Engineer: The target is a NIPSNAP domain-containing protein from Pseudomonadota: MMKQVIAATLLMGLALPAAAQEREPGKPVAVHFVKFKPGSLDRISEIESKYFDPAAEKVGIRPIIIRMASGDWDRQYIFPMKSMGDLDYTTTPENKAWLAEVDKLAGAPGSAQKLLAEWGGAIVRDKHDFGFSDQK

The starting binder is a nanobody: QVQLQESGGGLVQAGGSLRLSCAASGSVFSFNAVGWYRQAPGKQRELVAHSRLIRPPYYADSVKGRFTISRDNAKNTVYLQMNSLKPEDTAVYYCNAKYRLFLAEALDYWGQGTQVTVSS

Here is the predicted structure of the unmutated complex.
């Protein structure tokens, strides 16, 4: 992956290889906290369960969706990423594959954009974060 | 809804400096790509600078070394510091922000633009 890692050797008190002993960051994730309009959660859940979630599974992505029991948010979404660098792109192959699968599940091209407009239009406020999950 | 407002344009002599600002409602600048584009009369809009979250910023070759993009997340504001300005930098400058929904591609939001005029 990164060649500069090979050059960085730090003492661990025992014999090398230091590169094999370097701590890896956990799995990179994007996090989205959302508060939806009152009365929208049943429809949001329907869109997710019928279209968004099965499409994500088909393309090999398994978001963690937390239905919040307290606090200021309704949902927390945790999206695994291949690398933190994915945040720098407007579109990734995974984004395109997911959109295409949503279209297929909904039966027509352009359906994904309509469902996204409905899903996103229900957002009252939100927050995006990112980090590393300790799980692999 | 995300709204973007540019400011800081104006008339400046060649060799001078300006600092453009783009203020946004919400948290758009904290977690998404933000860019500056420009459009001179009779020309197509072109990317000038693009803030990236992980990698260093991108700059068009024509402005590299002279322009610096930065952001202040506490103010939801992105800046374009423009130094050593040339008459060919004359254009309307637009702020653009990208916002992601679920696993979709990022959506584009645009400001109204601010005029920069560089005199000889």
């Amino acid at each position: 992956m990164m060649k500069q890692v090979i050059a960085a050797t730090l003492l661990m008190g025992l014999a090398l290889p230091a590169a094999a002993q370097e701590r890896e960051p956990g799995k990179p994730v994007a996090v989205h906290f959302v508060k939806f309009k009152p009365g929208s959660l049943d429809r949001i859940s329907e869109i997710e369960s019928k279209y968004f979630d099965p499409a994500a599974e088909k393309v090999g992505i398994r978001p963690i969706i937390i239905r919040m029991a307290s606090g200021d948010w309704d949902r927390q979404y945790i999206f695994p990423m291949k690398s933190m660098g994915d945040l720098d792109y407007t579109t990734t192959p995974e984004n395109k594959a997911w959109l295409a699968e949503v279209d297929k599940l909904a039966g027509a091209p352009g359906s994904a954009q309509k469902l996204l407009a409905e899903w996103g239009g229900a957002i009252v406020r939100d927050k995006h974060d990112f980090g590393f999950s300790d799980q692999k | 809804q995300v709204q973007l407002q540019e400011s800081g344009g104006g008339l400046v002599q060649a060799g001078g400096s300006l600092r453009l600002s783009c203020a946004a409602s919400g948290s758009v600048f904290s977690f998404n790509a933000v860019g500056w584009y420009r459009q001179a009369p009779g020309k197509q809009r072109e990317l000038v600078a693009h803030s990236r979250l992980i990698r260093p910023p991108y700059y068009a070759d024509s402005v590299k070394g002279r322009f610096t993009i930065s952001r202040d997340n506490a103010k939801n504001t992105v800046y374009l510091q423009m130094n050593s300005l040339k008459p060919e930098d004359t254009a309307v400058y637009y702020c653009n922000a990208k916002y992601r929904l679920f696993l979709a591609e990022a959506l584009d939001y645009w400001g109204q633009g601010t005029q920069v005029t560089v005199s000889s």

How does it sit?

Analyst: Every structure and binding effect here is a computed prediction, not a measurement. Numbering is sequential along each chain, with no antibody scheme.

In the binder's CDR3, Phe102 and Leu103 lie against a largely aromatic target surface that includes Phe52, Phe79, Trp98 and Trp119. CDR2 gathers around target Asp88, and CDR1 rests Phe31 against target His128, Asp129 and Phe130.

Engineer: Round 1 changes binder Lys98 to Ser and Phe102 to Ala. What happens?

Analyst: Lys98 touches target Thr90, while Phe102 meets target Phe52, Tyr77, Phe79, Trp98 and Trp119. The pair is predicted to be strongly deleterious, and no reliable pose emerges. Emptying the aromatic pocket is the likely cause, though the mutations are not separated.

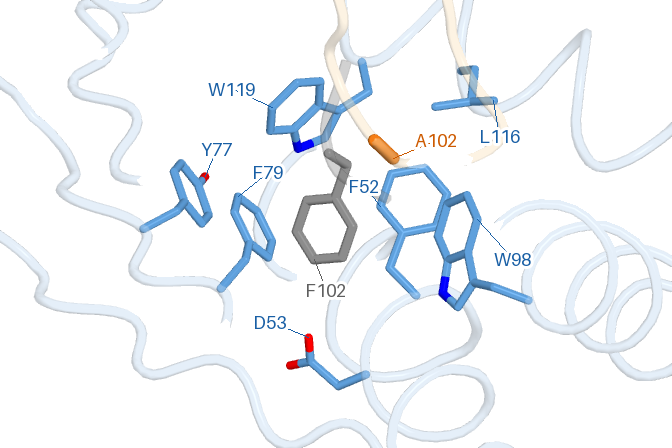
Binder Phe102 to Ala, laid onto the earlier pose, with the old side chain gray, the new one orange, and target residues including Phe52, Phe79 and Trp119 blue. In every panel, a dashed line is a polar contact in that particular model; only those that persist from model to model count as bonds in the text.

Engineer: What about Leu103 to Lys in round 2?

Analyst: Leu103 contacts target Ala56, Ile61, Phe79 and Trp98, and its backbone hydrogen-bonds to target Asn95. Lysine is predicted to be deleterious. The binder's placement becomes uncertain, plausibly because burying a charge among nonpolar residues is costly.

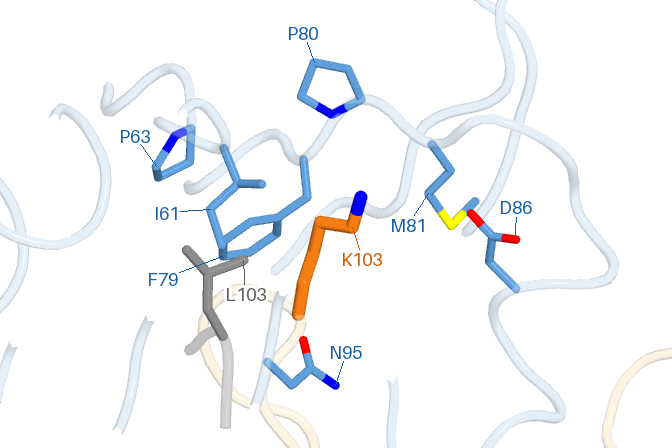
Binder Leu103 to Lys, with target Ile61, Phe79 and Asn95.

Engineer: Round 3 takes Glu105 to Leu.

Analyst: The glutamate rests against target Thr91 and Leu99. This mutation is predicted to be neutral and is not kept. Leucine touches target Thr90 and Asn95 instead, and binder Arg100 reaches target His128, apparently an even trade.

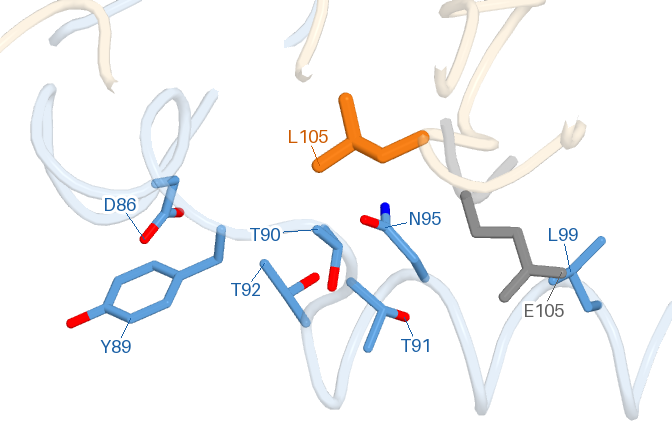
Binder Glu105 to Leu, near target Thr90, Thr91, Asn95 and Leu99.

Engineer: And round 4, Arg100 to Asn with Leu103 to Tyr?

Analyst: Arg100 hydrogen-bonds to target Asn95 and the backbone of target Tyr89 and Thr90, while Leu103 occupies its nonpolar patch. Together the mutations are predicted to be deleterious, leaving no dependable pose. Asparagine may be too short for those bonds, or tyrosine may suit the patch poorly.

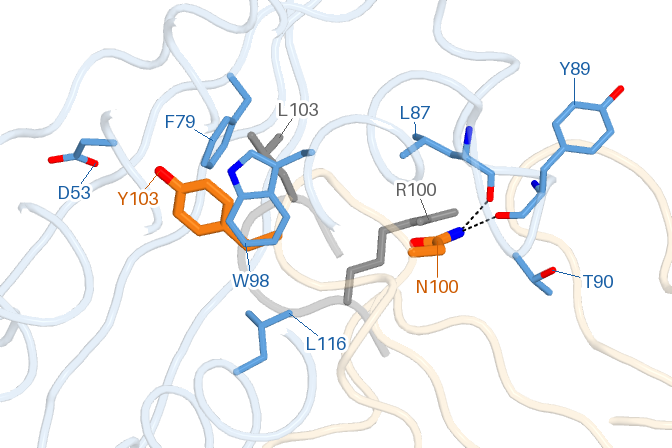
Binder Leu103 to Tyr and Arg100 to Asn, with target Phe79, Tyr89, Thr90 and Trp98.

Engineer: Round 5 pairs Lys98 to Tyr with Tyr99 to Gln.

Analyst: Lys98 leans on target Thr90; Tyr99 hydrogen-bonds to target Asp126 and touches target His128. The predicted effect is neutral, so neither is adopted. Tyr98 still meets target Thr90, while Gln99 only grazes target Asp126, suggesting that the original hydrogen bond is dispensable.

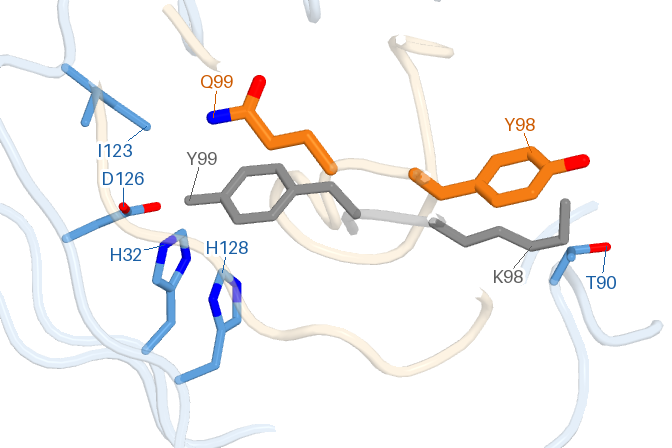
Binder Tyr99 to Gln and Lys98 to Tyr, with target Thr90, Asp126 and His128.

Engineer: How do Ile54 to Arg and Leu103 to Asp fare in round 6?

Analyst: Ile54 contacts target Met84 and Asp88, bonding to the latter through its backbone, and Leu103 lies by target Phe79 and Trp98. This combination is predicted to be strongly deleterious. No trustworthy pose remains. Both mutations put charges where nonpolar side chains sat, so either could be responsible.

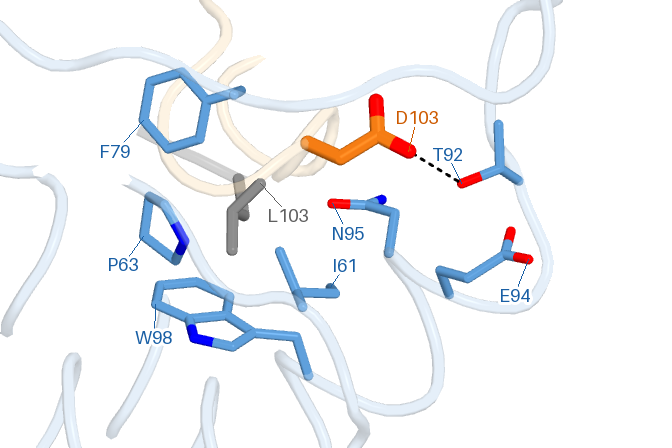
Binder Leu103 to Asp, with target Ile61, Phe79 and Trp98.

Engineer: Round 7 is Arg55 to Ser alone.

Analyst: Arg55 makes a salt bridge and a backbone hydrogen bond with target Asp88, and also bonds to target Tyr89. Serine is predicted to be neutral, and arginine stays. Ser55 retains the backbone bond and offers its hydroxyl to target Asp88, which may offset the lost salt bridge.

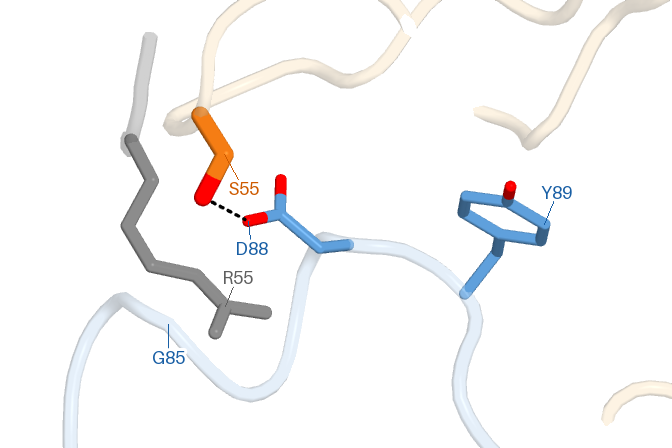
Binder Arg55 to Ser, beside target Gly85, Asp88 and Tyr89.

Engineer: Round 8 combines Arg55 to Tyr and Ala104 to Tyr.

Analyst: Arg55 has those same partners, and Ala104 touches target Leu116. The prediction is deleterious, with no well-defined pose. Since serine can replace Arg55, the bulk of one or both rings seems a likelier problem than the missing charge.

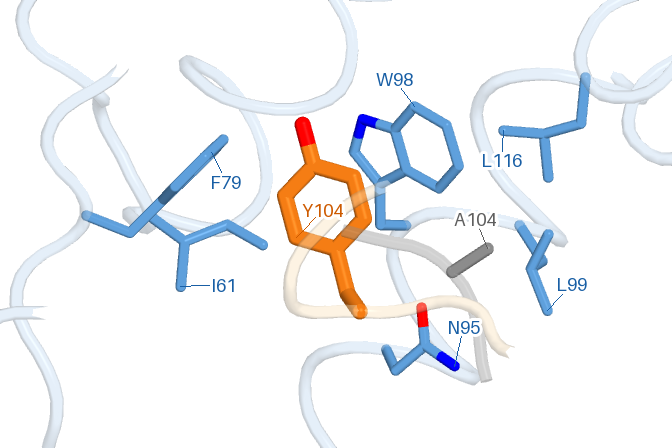
Binder Ala104 to Tyr, with target Trp98, Leu99 and Leu116.

Engineer: What of Ala33 to Ile and Glu105 to Tyr in round 9?

Analyst: Ala33 has no consistent target contact, and Glu105 meets target Thr91 and Leu99. The pair is predicted to be beneficial and becomes the working design. Ile33 reaches target Asp88, Tyr89 and Thr90. Tyr105 lies against the latter two and hydrogen-bonds to the backbone of target Leu87.

Fuller coverage of this loop probably outweighs the contacts lost between binder Leu103 and target Ala56, and binder Ala104 and target Leu116. Neither mutation can be credited alone.

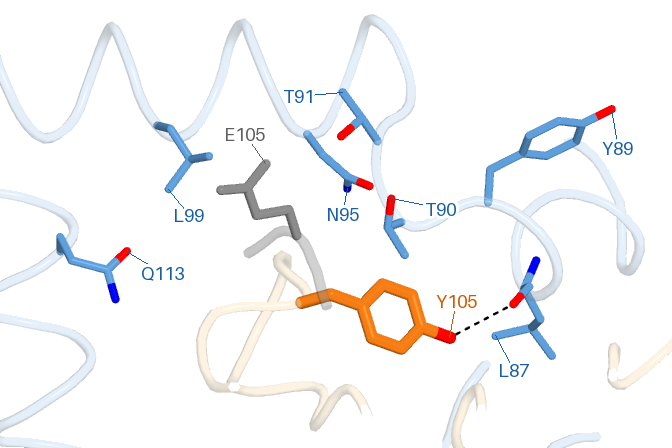
Binder Glu105 to Tyr, with target Leu87, Tyr89 and Thr90.

Engineer: Round 10 adds Leu53 to Val and Tyr99 to Phe.

Analyst: The Leu53 backbone bonds to target Asp88, and Tyr99 bonds to target Asp126. These mutations are predicted to be beneficial, and both carry forward. Val53 keeps its bond and nestles against target Leu87 and Phe130, while Phe99 has no stable contact.

CDR1 also changes: binder Phe29, Ser30 and Asn32 engage target Ile123, Asp126 and His128, respectively. Binder Phe31 leaves target His128, and binder Leu101 leaves target Leu116. The gain may reflect valine's nonpolar packing, this rearrangement, or both.

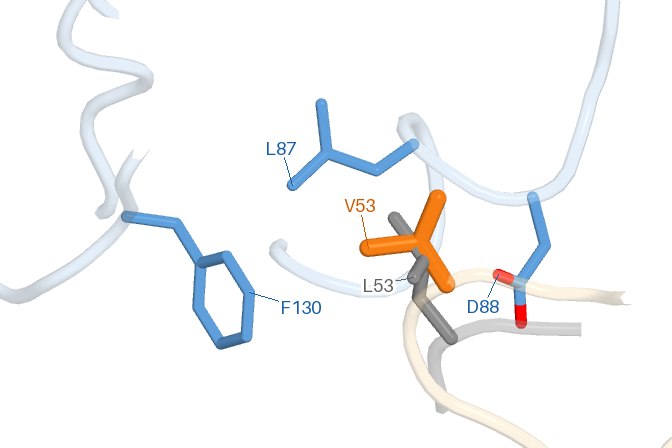
Binder Leu53 to Val, with target Leu87, Asp88 and Phe130.

Engineer: In round 11, what follows from Phe29 to Thr and Tyr105 to Thr?

Analyst: Phe29 covers target Gly120 and Ile123, and Tyr105 holds target Leu87, Tyr89 and Thr90. Replacing both is predicted to be deleterious. Thr29 merely brushes target Asp126, Thr105 hydrogen-bonds to target Thr91, and binder Ser30 loses its backbone bond to target Asp126. New contacts elsewhere apparently cannot make up for the surface the rings covered.

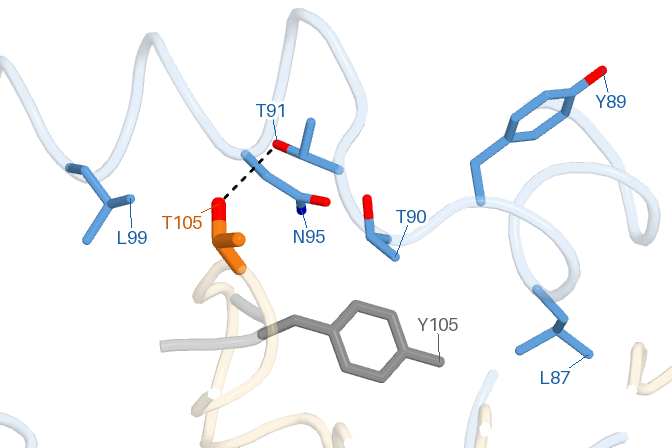
Binder Tyr105 to Thr, with target Tyr89, Thr90 and Thr91.

Engineer: Round 12 brings Arg52 to Gly and Leu103 to Tyr.

Analyst: Arg52 touches target Asp88, and Leu103 currently meets target Ala56, Ile61, Phe79 and Trp98. The result is predicted to be deleterious. Gly52 hardly reaches its partner, although Tyr103 stays in the patch, adding contact with target Pro63 and a hydrogen bond to the target Ile61 backbone. Glycine may loosen CDR2, or tyrosine may fit less comfortably despite its extra contacts.

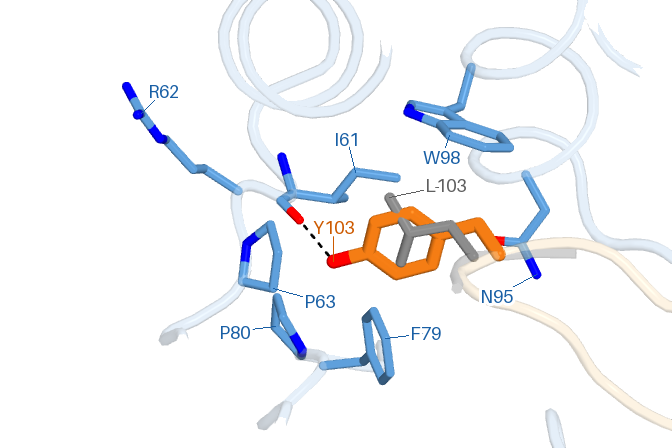
Binder Leu103 to Tyr, among target Ile61, Pro63, Phe79 and Trp98.

Engineer: And Phe29 to Val with Arg55 to Ser in round 13?

Analyst: Phe29 sits on target Gly120 and Ile123, and Arg55 pairs with target Asp88. The change is predicted to be neutral, leaving the working design as it is. Ser55 again hydrogen-bonds to that aspartate. Val29 makes only glancing contacts, but binder Phe31 picks up target Leu87 and His128, so CDR1 may compensate.

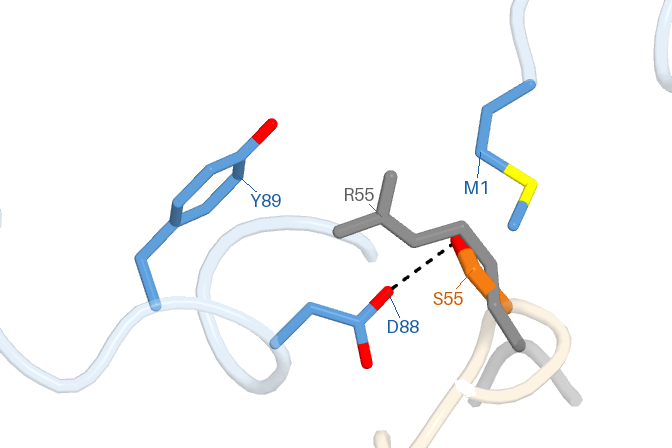
Binder Arg55 to Ser, with target Asp88 and Tyr89.

Engineer: Round 14 changes Ser30 to Asn and Phe102 to Ser.

Analyst: Ser30 hydrogen-bonds to target Asp126, while Phe102 fills the aromatic pocket and also reaches target Glu48 and Ile65. A strongly deleterious effect is predicted. The pose shifts, Ser102 retains only target Phe79, and Asn30 skims target His128, Asp129 and Phe130. As in round 1, losing the ring is the leading suspect, but a second mutation again clouds the inference.

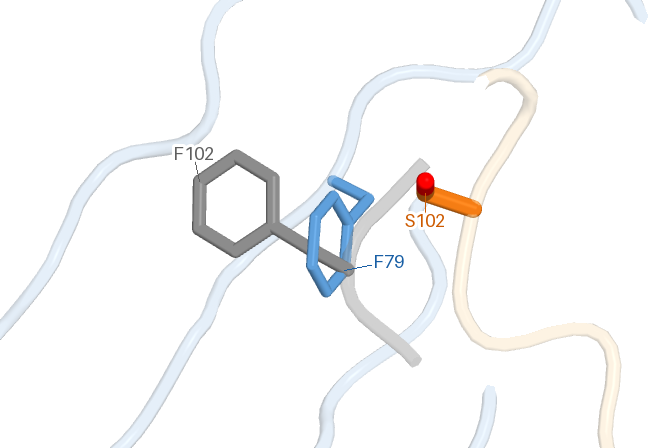
Binder Phe102 to Ser beside target Phe79, with the old binder laid onto the new pose.

Engineer: What about round 15, Ile54 to Leu and Leu101 to Phe?

Analyst: Ile54 contacts target Met84, Leu87, Asp88 and Phe130; Leu101 contacts target Trp119 and Gly120. The pair is predicted to be neutral and is set aside. Leu54 keeps the same partners, and Phe101 adds target Leu116 and Ile123. CDR1 swaps some contacts for others, and the larger ring seems to bring no net advantage.

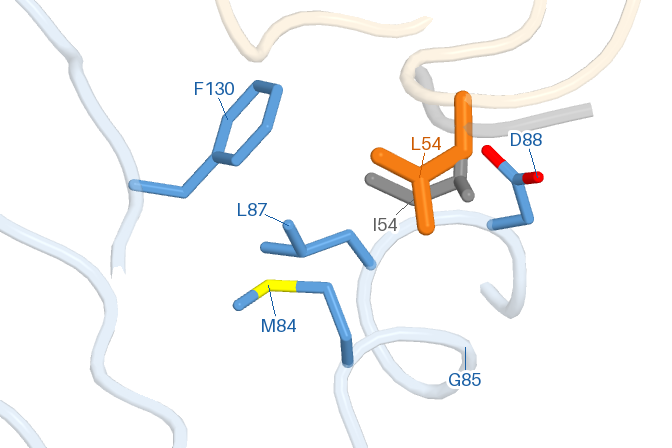
Binder Ile54 to Leu, with target Met84, Leu87, Asp88 and Phe130.

Engineer: Round 16 takes Leu101 to Ala.

Analyst: Leu101 still rests on target Trp119 and Gly120. Alanine is predicted to be beneficial and joins the working design. It touches only target Trp119, while binder Ser30 gains hydrogen bonds with target His128. A smaller side chain may let CDR1 settle better, though the local contacts alone do not explain the gain.

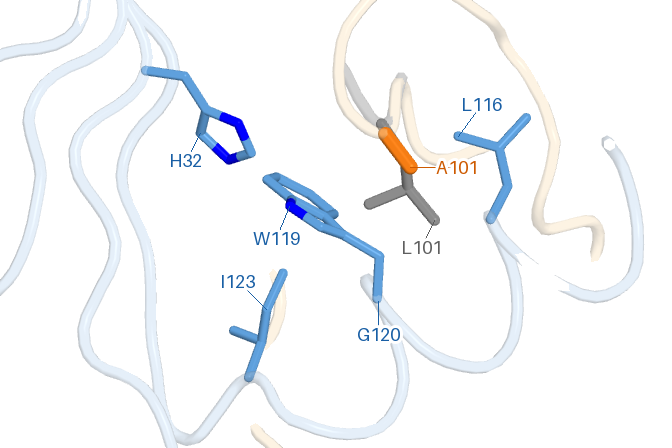
Binder Leu101 to Ala, with target Leu116, Trp119, Gly120 and Ile123.

Engineer: Which design is best overall?

Analyst: The one combining Ala33 to Ile, Leu53 to Val, Tyr99 to Phe, Leu101 to Ala and Glu105 to Tyr: QVQLQESGGGLVQAGGSLRLSCAASGSVFSFNIVGWYRQAPGKQRELVAHSRVIRPPYYADSVKGRFTISRDNAKNTVYLQMNSLKPEDTAVYYCNAKFRAFLAYALDYWGQGTQVTVSS

Together these are predicted to be strongly beneficial relative to the start, and the interface is modelled with confidence. Binder Phe99 now lies against target His32, Ile123, Asp126 and His128, while binder Ile33 is no longer among the steady contacts.

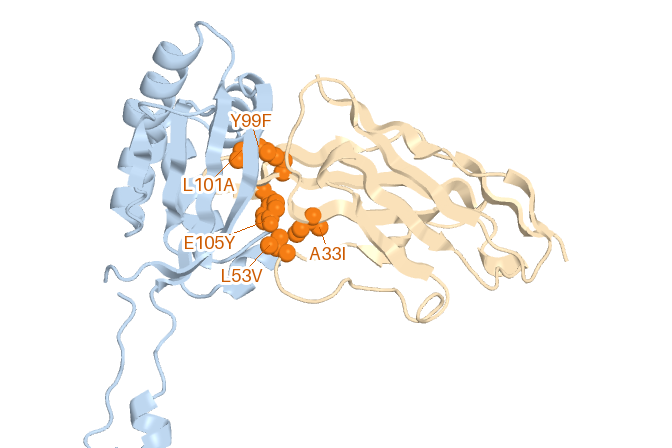
The whole final complex, with the target pale blue, the binder pale orange, and side chains that differ from the start as orange spheres.

Engineer: So what does this target want from a binder?

Analyst: The predictions favor a nonpolar CDR3 anchor: binder Phe102 in the pocket lined by target Phe52, Tyr77, Phe79, Trp98 and Trp119, with binder Leu103 beside target Ile61. Small residues suit the flanks, clearly at 101 and more tentatively at 104.

Around target Leu87 to Thr90, they favor CDR2 backbone bonds to target Asp88, aliphatic side chains at binder 53 and 54, and a hydrogen-bond donor such as arginine or serine at 55. Binder Tyr105 covers the same stretch, though its benefit appears only alongside Ile33. Near target Asp126 and His128, the favored design uses binder Ser30 for hydrogen bonds and Phe99 for packing.

They argue against charge at binder 103. With less certainty, because the mutations come in pairs, they also disfavor shrinking 102 or 105, tyrosine at 55, 103 or 104, and replacing Arg52 with glycine or Arg100 with asparagine.